The target is a helix-turn-helix domain-containing protein from Clostridium.

Target sequence: MDEGQVLKTTIHLRQYRELAGLSVYKLSNLTGISRQSIMKIEKGSQPTANMIMKLCIALNVTPNELLGWEEKLNGERRITGGNDN

Starting antibody Fv, heavy chain (H:) and light chain (L:), each numbered sequentially from its own first residue: VH: EVQLQESGPSLVKPSQTLSLTCSVTGDSITNGLWSWIRKFPGNKLEYMGYINYNGNTGYHPSLKSRISITRDTSKNQYYLQLNSVTTEDTATYYCASKNNAVWGAGTTVTVSS VL: DIVLTQSPATLSVTPGDSVSLSCRASQSIDDALHWYQQKSHESPRLLIKYADELESGIPSRFSGSGSGTDFTLSINSVETEDFGMYFCQQLYEDHWTFGGGTKLEIK

The two are predicted to dock like this:
Amino acid sequence: MDEGQVLKTTIHLRQYRELAGLSVYKLSNLTGISRQSIMKIEKGSQPTANMIMKLCIALNVTPNELLGWEEKLNGERRITGGNDN
Amino acid sequence: EVQLQESGPSLVKPSQTLSLTCSVTGDSITNGLWSWIRKFPGNKLEYMGYINYNGNTGYHPSLKSRISITRDTSKNQYYLQLNSVTTEDTATYYCASKNNAVWGAGTTVTVSS
Amino acid sequence: DIVLTQSPATLSVTPGDSVSLSCRASQSIDDALHWYQQKSHESPRLLIKYADELESGIPSRFSGSGSGTDFTLSINSVETEDFGMYFCQQLYEDHWTFGGGTKLEIK
């Protein structure tokens, strides 16, 4: 809990929803997640694991893609570990 | 930085098909959602439709019977076809990307006999 | 169909004035409203996303507010480069419609 490495990050929900051509209204209908919850998640609220799974299924993306997890991890290693490329 | 440029005829006769090209530089068209928007005389804007990264399209309901948006990923271009035009289709046509944050310069098309 | 009604149609002001432009939706559209500026001989420019989110590169004198049916674009201390057309757009349904526009002109 106290590593100070918990990323306070907005997940890529708005990005992937917009790329899919979906309004919040349509994504809400596809996932059963309320429009208000989707709007809050896009503004930085943290979704539940169940919401993440529903969103990934509807958007046809992996949880890693939705969270940007691999990119954040690789960025941390490049900044701190320093591999030349 | 992404840049978009429209090209095509400036004059089209009624009942013909209007065909426009949007040329994209600075990003791959497989990485976004790509739109066509037009501005009529009198400053009224209309969102015509889009093609997204996986080739799916969405069209304004009033245009659905006459519009086609396609792409050629090898040329990094996407296209507008509007069939059976009338004088009411006279407008400036824009391509746009990034949720309409980036626009082309626009191309004016007049539909006249 | 969702109708967006912009008022006033024309707003005449002196540089330095603060102004508010209205966009009203015929039904609730949550926060799914964008604001655009178009100056003469230019392409439209996105100013505000989702009612109140200032687009990158847009001066902080622009701000947006509202939700549901009533939306406002505010310009604090209008500058000479701000004159032109302003449009709202809804993104709530399949077809994204624009308002009829407000012309901001010098008095």

Every structure and every outcome described here is computed; nothing has been measured at the bench.

Take the starting design as the first reference, the design against which a step is compared. What happens if two light-chain residues lose their negative charge together, L:Asp31Asn in CDR-L1 and L:Glu93Leu in CDR-L3? The pair is predicted to bind better, and both replacements are carried into the new reference. L:Asp31 packs on target Met39 and forms a salt bridge with target Lys43; L:Asn31 keeps the packing and gives up the salt bridge. L:Glu93 has no lasting contact, whereas L:Leu93 packs on target Tyr25. A salt bridge from L:Asp94 to target Lys26 also disappears. A nonpolar side chain plausibly suits the tyrosine better than a charged one, but the two effects are not separated.

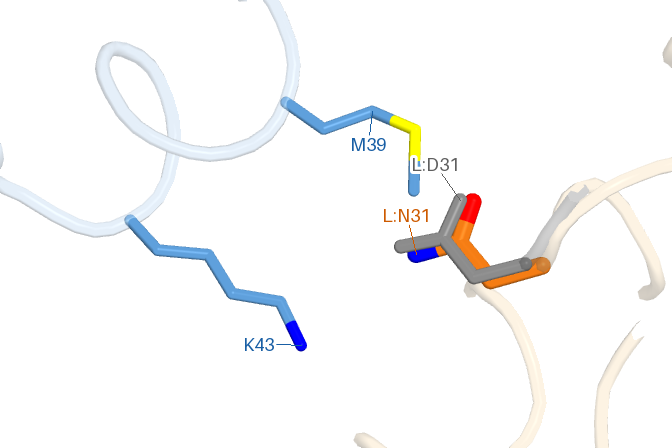
Close-up of L:Asp31Asn with target Met39 and Lys43; the old side chain is gray, the new one orange and the target's residues blue. Each close-up shows one of several predicted models, with close polar atoms joined by dashes; the text follows the consensus of the predictions, so the two can differ.

Would a small polar residue serve better than leucine in CDR-H1? The next step pairs H:Leu33Thr with L:Leu91Val in CDR-L3. It is predicted to bind worse, so the reference is unchanged. H:Leu33 only grazes target Glu18, Leu19 and Gly21, while the side chain of H:Thr33 hydrogen-bonds to the backbone of all three. L:Val91 touches target Ser23 as lightly as L:Leu91 did, and H:Tyr53 gains packing on target Ala20. On paper the contacts look richer, so they do not explain the loss.

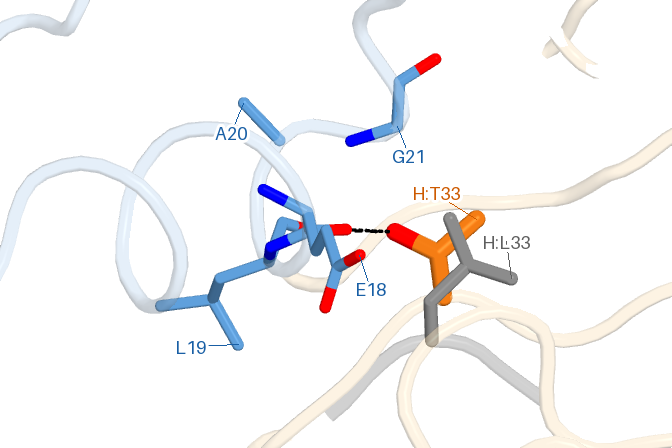
Close-up of H:Leu33Thr with target Glu18, Leu19, Ala20 and Gly21.

Now consider two acidic replacements at once: H:Asn99Asp in CDR-H3 and L:Tyr92Glu in CDR-L3. How does the interface take them? Badly: the step underperforms the reference in silico by a wide margin and is dropped. H:Asn99 lies lightly against target Glu18. L:Tyr92 does more, with its backbone hydrogen-bonded to target Ser23 and its side chain packed on target Tyr25 and Arg35. The variant has no reliably predicted placement, so its new contacts cannot be read. One likely contributor is repulsion between H:Asp99 and target Glu18, both negative.

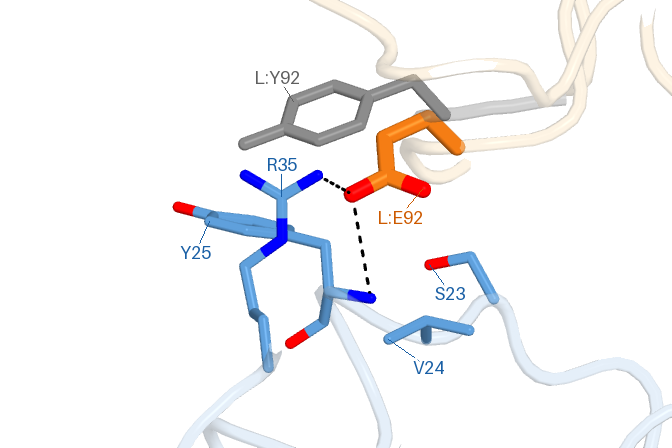
Close-up of L:Tyr92Glu with target Ser23, Val24, Tyr25 and Arg35.

How much do the tyrosines matter? Three change together: H:Tyr50Phe in CDR-H2, L:Tyr50Phe in CDR-L2 and L:Tyr92Leu in CDR-L3. Binding is predicted to be far worse, and the reference stands. H:Tyr50 makes only light contact with target Gly21. L:Tyr50 packs on target Arg14 and hydrogen-bonds to target Arg17 and Glu18, and L:Tyr92 holds target Ser23, Tyr25 and Arg35 as before. Again the model cannot settle on a trustworthy complex. L:Phe50 keeps the ring but has no hydroxyl for hydrogen bonding, which may be part of the problem; three simultaneous changes prevent a firmer verdict.

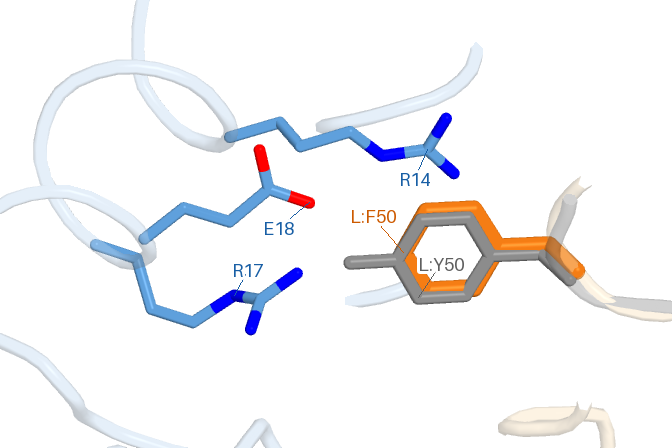
Close-up of L:Tyr50Phe, laid onto the earlier design's pose, with target Arg14, Arg17 and Glu18.

If L:Tyr50 sits among arginines, could a negative charge do its job? This step tries L:Tyr50Glu along with L:Tyr92Gly. It is predicted to impair binding severely, and neither replacement is kept. The contacts at stake are those of L:Tyr50 with target Arg14, Arg17 and Glu18, and those of L:Tyr92 with target Ser23, Tyr25 and Arg35. No dependable replacement contacts are modelled. Both positions lose an aromatic ring, a plausible shared cause, though the step cannot say which loss costs more.

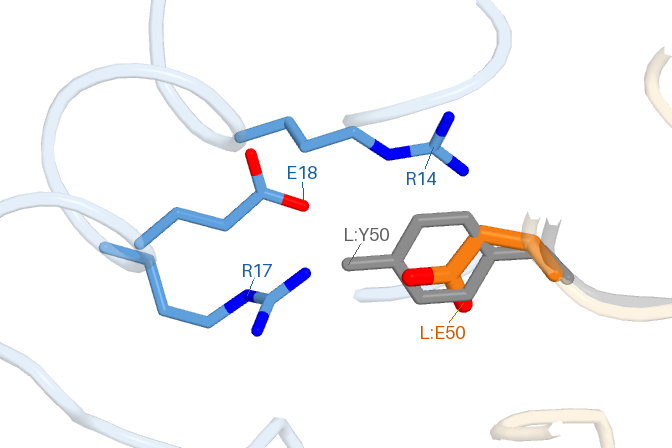
Close-up of L:Tyr50Glu, laid onto the earlier design's pose, with target Arg14, Arg17 and Glu18.

What if aromatic residues are added on one side of the light chain while one is removed? The replacements are L:Asp30Tyr in CDR-L1, L:Tyr50Ser and L:Tyr92Trp. The trio underperforms greatly in silico, leaving the reference as it was. L:Asp30 forms a salt bridge with target Arg35 and packs on target Met39; L:Tyr50 and L:Tyr92 have the roles already described. The predicted arrangement is too uncertain to assign new contacts. L:Tyr30 has no negative charge to pair with target Arg35, which may contribute, but no single replacement can be blamed.

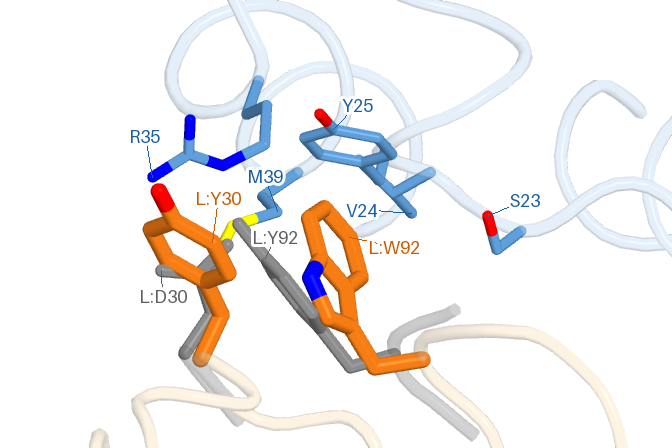
Close-up of L:Tyr92Trp and L:Asp30Tyr, laid onto the earlier design's pose, with target Ser23, Val24, Tyr25, Arg35 and Met39.

Can a glycine in CDR-H1 give way to a long, charged residue? Here H:Gly32Arg is joined by L:Leu91Phe. Predicted binding is worse, and the reference does not move. H:Arg32 has the same slight contact with target Leu19 as H:Gly32, and L:Phe91 stays at the margin of target Ser23. Elsewhere there are gains: H:Tyr53 packs on target Ala20, L:Asp30 packs on target Arg35, and L:Asp94 regains its salt bridge with target Lys26. These contacts give no reason for the decline.

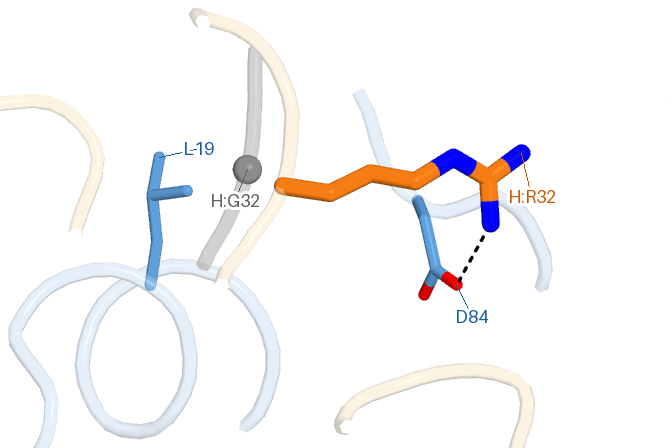
Close-up of H:Gly32Arg with target Leu19 and Asp84.

Does more aromatic bulk help? H:Leu33Phe and L:Tyr92Trp enlarge one side chain in each chain. The step is predicted to bind far worse, so both are discarded. H:Leu33 lightly touches target Glu18, Leu19 and Gly21, while L:Tyr92 packs on target Tyr25 and Arg35 with its backbone bonded to target Ser23. Neither newcomer has a trustworthy placement. Limited room for larger rings is a reasonable inference, but it could apply to either position or both.

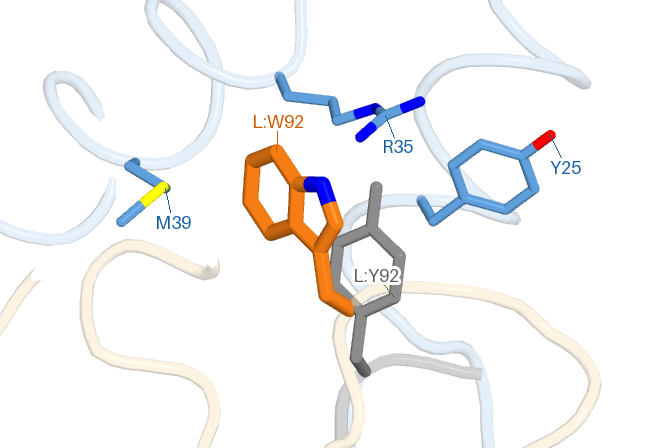
Close-up of L:Tyr92Trp with target Tyr25, Arg35 and Met39.

Could L:Tyr50 be swapped for a plain greasy residue? L:Tyr50Leu is tried with L:Asp94Asn in CDR-L3. In silico the pair falls far short of the reference, which is retained. L:Tyr50 brings packing on target Arg14 and hydrogen bonds to target Arg17 and Glu18; L:Asp94 is only loosely near target Lys26 in this reference. The model offers no firm contacts for the variant. Leucine's side chain cannot hydrogen-bond, a likely handicap at position 50, although the loss of charge at L:94 may also count.

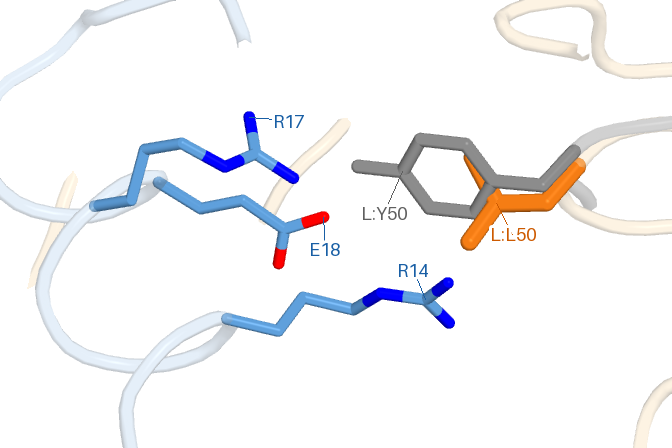
Close-up of L:Tyr50Leu, laid onto the earlier design's pose, with target Arg14, Arg17 and Glu18.

What do a histidine and a phenylalanine do in the two CDR3 loops? The replacements are H:Lys98His and L:Tyr92Phe. Together they outperform the reference in silico, and both are carried forward. H:Lys98 has no stable target contact, but H:His98 hydrogen-bonds to target Glu18 and packs on target Glu18 and Leu19. L:Phe92 preserves the backbone hydrogen bond to target Ser23 and the packing on target Tyr25 and Arg35. H:Leu33 now packs on target Leu19 too. The aromatic ring common to Tyr and Phe probably explains why the L:92 contacts survive; the gain itself belongs to the pair.

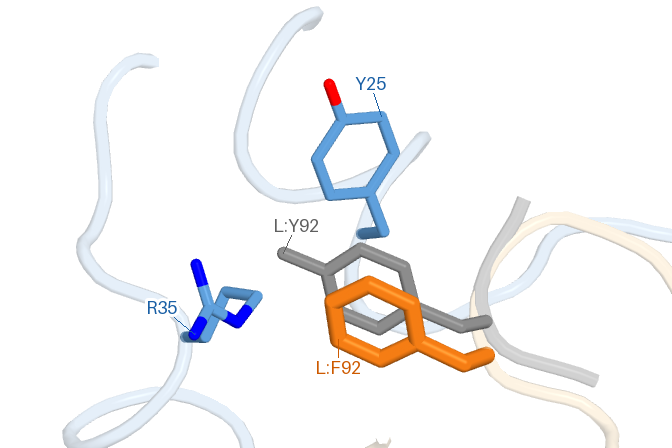
Close-up of L:Tyr92Phe with target Tyr25 and Arg35.

Both chains carry an asparagine at position 31 in CDR1. Can both be trimmed, with H:Asn31Thr and L:Asn31Ala? The prediction is worse binding, and the asparagines stay. H:Thr31 gains a faint contact with target Leu19 where H:Asn31 had none that lasted. L:Asn31 packs on target Met39, and L:Ala31 loses that contact. Alanine's smaller side chain may simply offer too little surface, though the heavy-chain change is not ruled out as a cause.

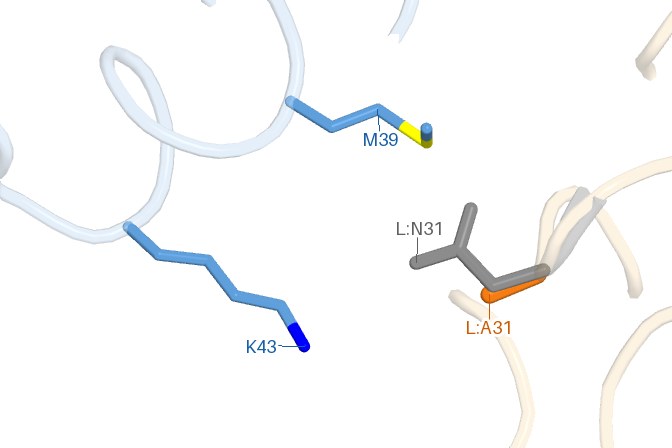
Close-up of L:Asn31Ala with target Met39 and Lys43.

Is the histidine at H:98 interchangeable with the original lysine? H:His98Lys restores it, accompanied by L:Leu91Met. Predicted binding drops sharply, and the reference keeps its histidine. The hydrogen bond to target Glu18 and the packing on target Glu18 and Leu19 vanish, with no steady contact from H:Lys98 in their place. L:Met91 still only brushes target Ser23, while L:Asp94 gains a hydrogen bond to that same residue. Losing the histidine's contacts may contribute, but L:Met91 could share the blame.

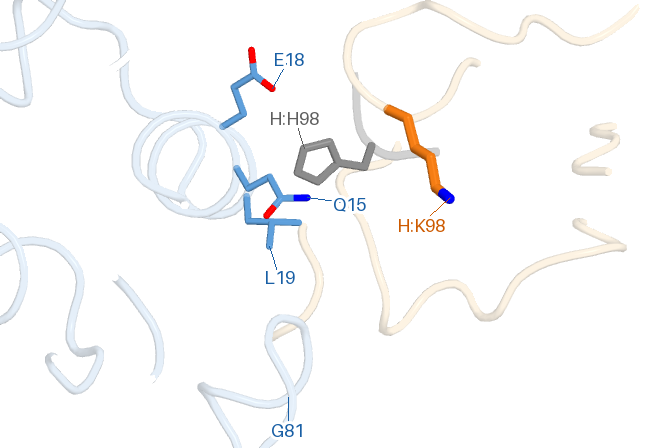
Close-up of H:His98Lys with target Gln15, Glu18, Leu19 and Gly81.

Might glutamine, which can hydrogen-bond, stand in for L:Tyr50? The step combines L:Tyr50Gln with L:Phe92Tyr. It is predicted to be far worse, and neither is adopted. L:Tyr50 supplies its usual contacts with target Arg14, Arg17 and Glu18; L:Phe92 packs on target Tyr25 and Arg35. The variant's complex is not predicted with assurance. Since tyrosine at L:92 served in earlier references, suspicion falls on L:Gln50, which is polar but lacks a ring. That remains an inference, not an isolated result.

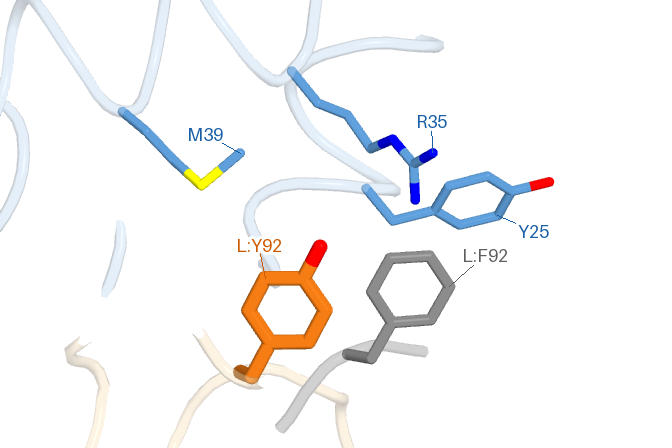
Close-up of L:Phe92Tyr with target Tyr25, Arg35 and Met39.

What can two new arginines and an asparagine add? The replacements are H:Gly32Asn in CDR-H1, H:Asn54Arg in CDR-H2 and L:Trp96Arg in CDR-L3. The trio is predicted to improve binding, and all three enter the reference. H:Asn32 touches target Leu19 as slightly as glycine did. H:Arg54, replacing a residue without steady contact, packs on target Asn60 and hydrogen-bonds to its backbone. L:Arg96, also at a previously idle position, hydrogen-bonds to the backbone of target Gly21. H:Tyr50 gains a bond to that backbone as well, and H:Asn52 shifts its hydrogen bond from the backbone of target Leu19 to that of Ala20, on which it now packs. Long, polar arginine side chains plausibly help reach exposed backbone, but credit is shared.

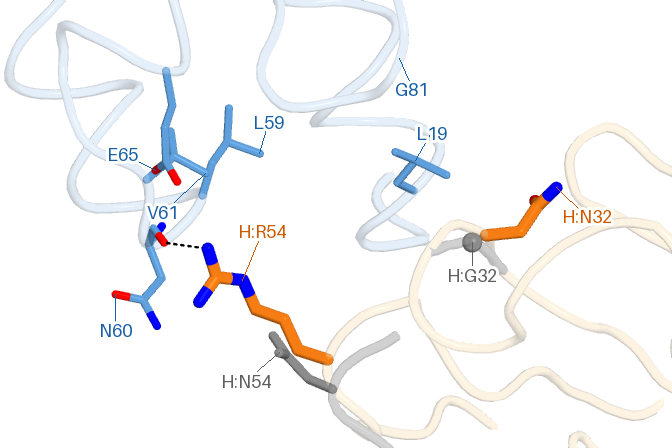
Close-up of H:Asn54Arg and H:Gly32Asn with target Leu19, Leu59, Asn60, Val61, Glu65 and Gly81.

What if a ring is added at H:31 and the side chain at L:50 is removed altogether? H:Asn31Phe and L:Tyr50Gly test this. Binding is predicted to be far worse, and the reference remains. H:Asn31 is only in slight contact with target Leu19, while L:Tyr50 still packs on target Arg14 and hydrogen-bonds to target Arg17 and Glu18. No new arrangement is predicted reliably. Glycine has no side chain to make those contacts, a likely contributor, with the effect of H:Phe31 unresolved.

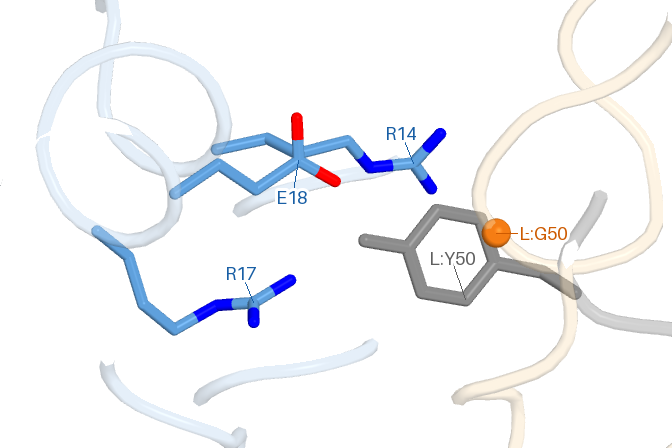
Close-up of L:Tyr50Gly with target Arg14, Arg17 and Glu18.

Does H:98 need a ring, and does L:92 care about a hydroxyl? H:His98Ser and L:Phe92Tyr go in together. The result is predicted to be about equal to the reference, which is therefore kept. H:His98 packs on target Glu18 and Leu19 here, whereas H:Ser98 makes only a light contact with target Glu18. H:Tyr50 also loses its hydrogen bond to the backbone of target Gly21. L:Tyr92 reproduces every contact of L:Phe92, as their shared ring would suggest. The lost contacts bring no predicted penalty overall, and the pair cannot show whether one change offsets the other.

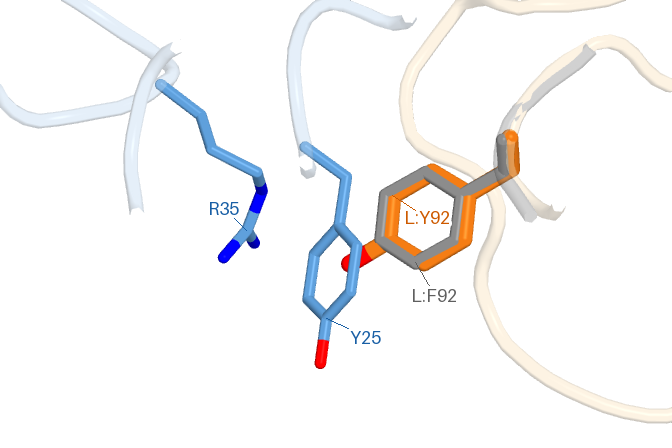
Close-up of L:Phe92Tyr with target Tyr25 and Arg35.

Does phenylalanine at H:33 fare differently now that the surrounding loops have changed? H:Leu33Phe returns, this time with L:Tyr50Asn. The step is again predicted to be far worse, and the reference holds. H:Leu33 packs on target Leu19, and L:Tyr50 retains its contacts with target Arg14, Arg17 and Glu18. The variant's contacts cannot be trusted enough to list. Asparagine is polar but has no ring to replace tyrosine's, a probable weakness; the larger residue at H:33 may add to it.

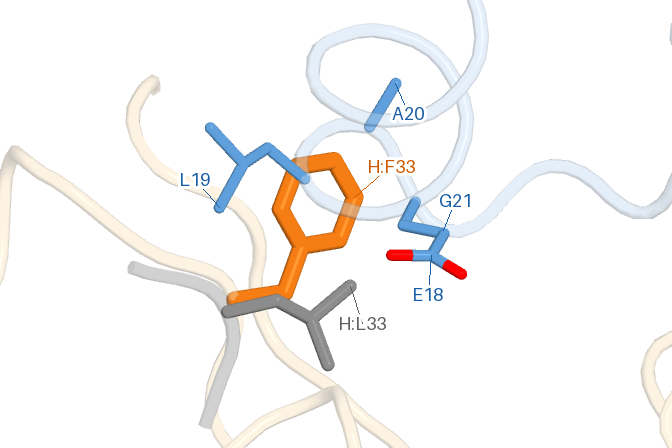
Close-up of H:Leu33Phe, laid onto the earlier design's pose, with target Glu18, Leu19, Ala20 and Gly21.

How do two conservative replacements behave, H:Tyr50Phe and L:Asp30Glu? They underperform in silico, and the reference is left intact. H:Phe50 still packs on target Gly21 but loses the hydrogen bond to its backbone, as expected without a hydroxyl. L:Glu30 maintains the salt bridge with target Arg35 and the packing on target Met39, and adds packing on Arg35. H:Tyr53 gains a hydrogen bond to the backbone of target Leu59, while L:Asn31 no longer packs on target Met39. The missing hydroxyl may matter, but the longer acid is not cleared.

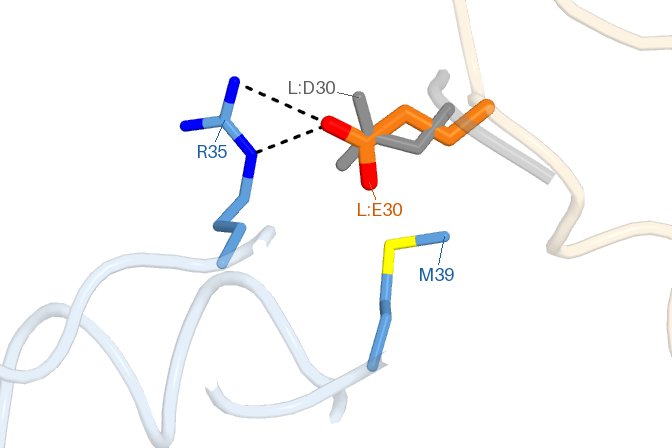
Close-up of L:Asp30Glu with target Arg35 and Met39.

The overall best is thus the reference formed when H:Gly32Asn, H:Asn54Arg and L:Trp96Arg joined H:Lys98His, L:Asp31Asn, L:Tyr92Phe and L:Glu93Leu. It is predicted to bind far better than the starting design.

Final antibody Fv, heavy and light chains: VH: EVQLQESGPSLVKPSQTLSLTCSVTGDSITNNLWSWIRKFPGNKLEYMGYINYRGNTGYHPSLKSRISITRDTSKNQYYLQLNSVTTEDTATYYCASHNNAVWGAGTTVTVSS VL: DIVLTQSPATLSVTPGDSVSLSCRASQSIDNALHWYQQKSHESPRLLIKYADELESGIPSRFSGSGSGTDFTLSINSVETEDFGMYFCQQLFLDHRTFGGGTKLEIK

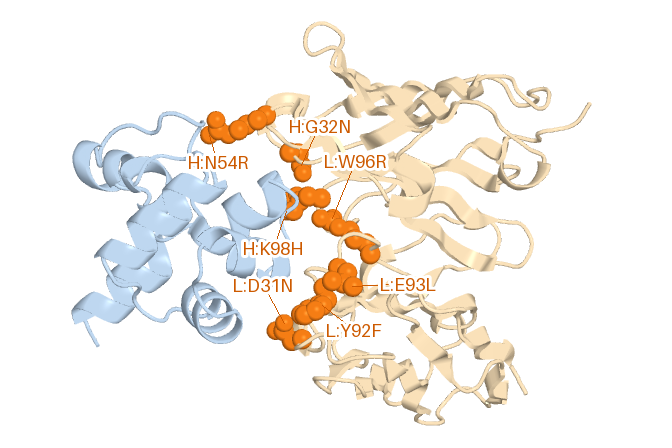
The whole final complex, with the target pale blue, the binder pale orange, and the side chains that differ from the start shown as orange spheres.

What does this target want from a binder? The predictions favor a light chain that combines aromatic rings with well-placed charge. At L:50, keep tyrosine, whose ring and hydroxyl suit target Arg14, Arg17 and Glu18: Phe, Leu, Glu, Gln, Asn, Ser and Gly all appear in steps predicted to be far worse, though always with a partner change. At L:92, Tyr or Phe can pack on target Tyr25 and Arg35; steps with Glu, Leu, Gly or Trp do badly, again in combination. Keep aspartate at L:30 to pair with target Arg35, asparagine at L:31 to pack on target Met39, and leucine at L:93 to pack on target Tyr25. Acids at L:53 and L:94 can pair with target Arg14 and Lys26, but L:53 is never varied and L:94 is never tested alone.

On the heavy chain, leucine at H:33 is favored over Thr or Phe, and tyrosine at H:50 offers both packing and a hydrogen bond at target Gly21. H:Asn52 and H:Tyr53 contact target Leu19 and Ala20, but neither is varied. Arginines at H:54 and L:96 are promising ways to reach the backbone of target Asn60 and Gly21. At H:98, histidine appears in the better designs and serine may be tolerated, while the return to lysine coincides with a large predicted loss. Avoid adding negative charge at H:99 beside target Glu18, and be wary of extra bulk at H:33. Above all, a longer list of contacts is no guarantee: some steps gain contacts and are still predicted to bind worse.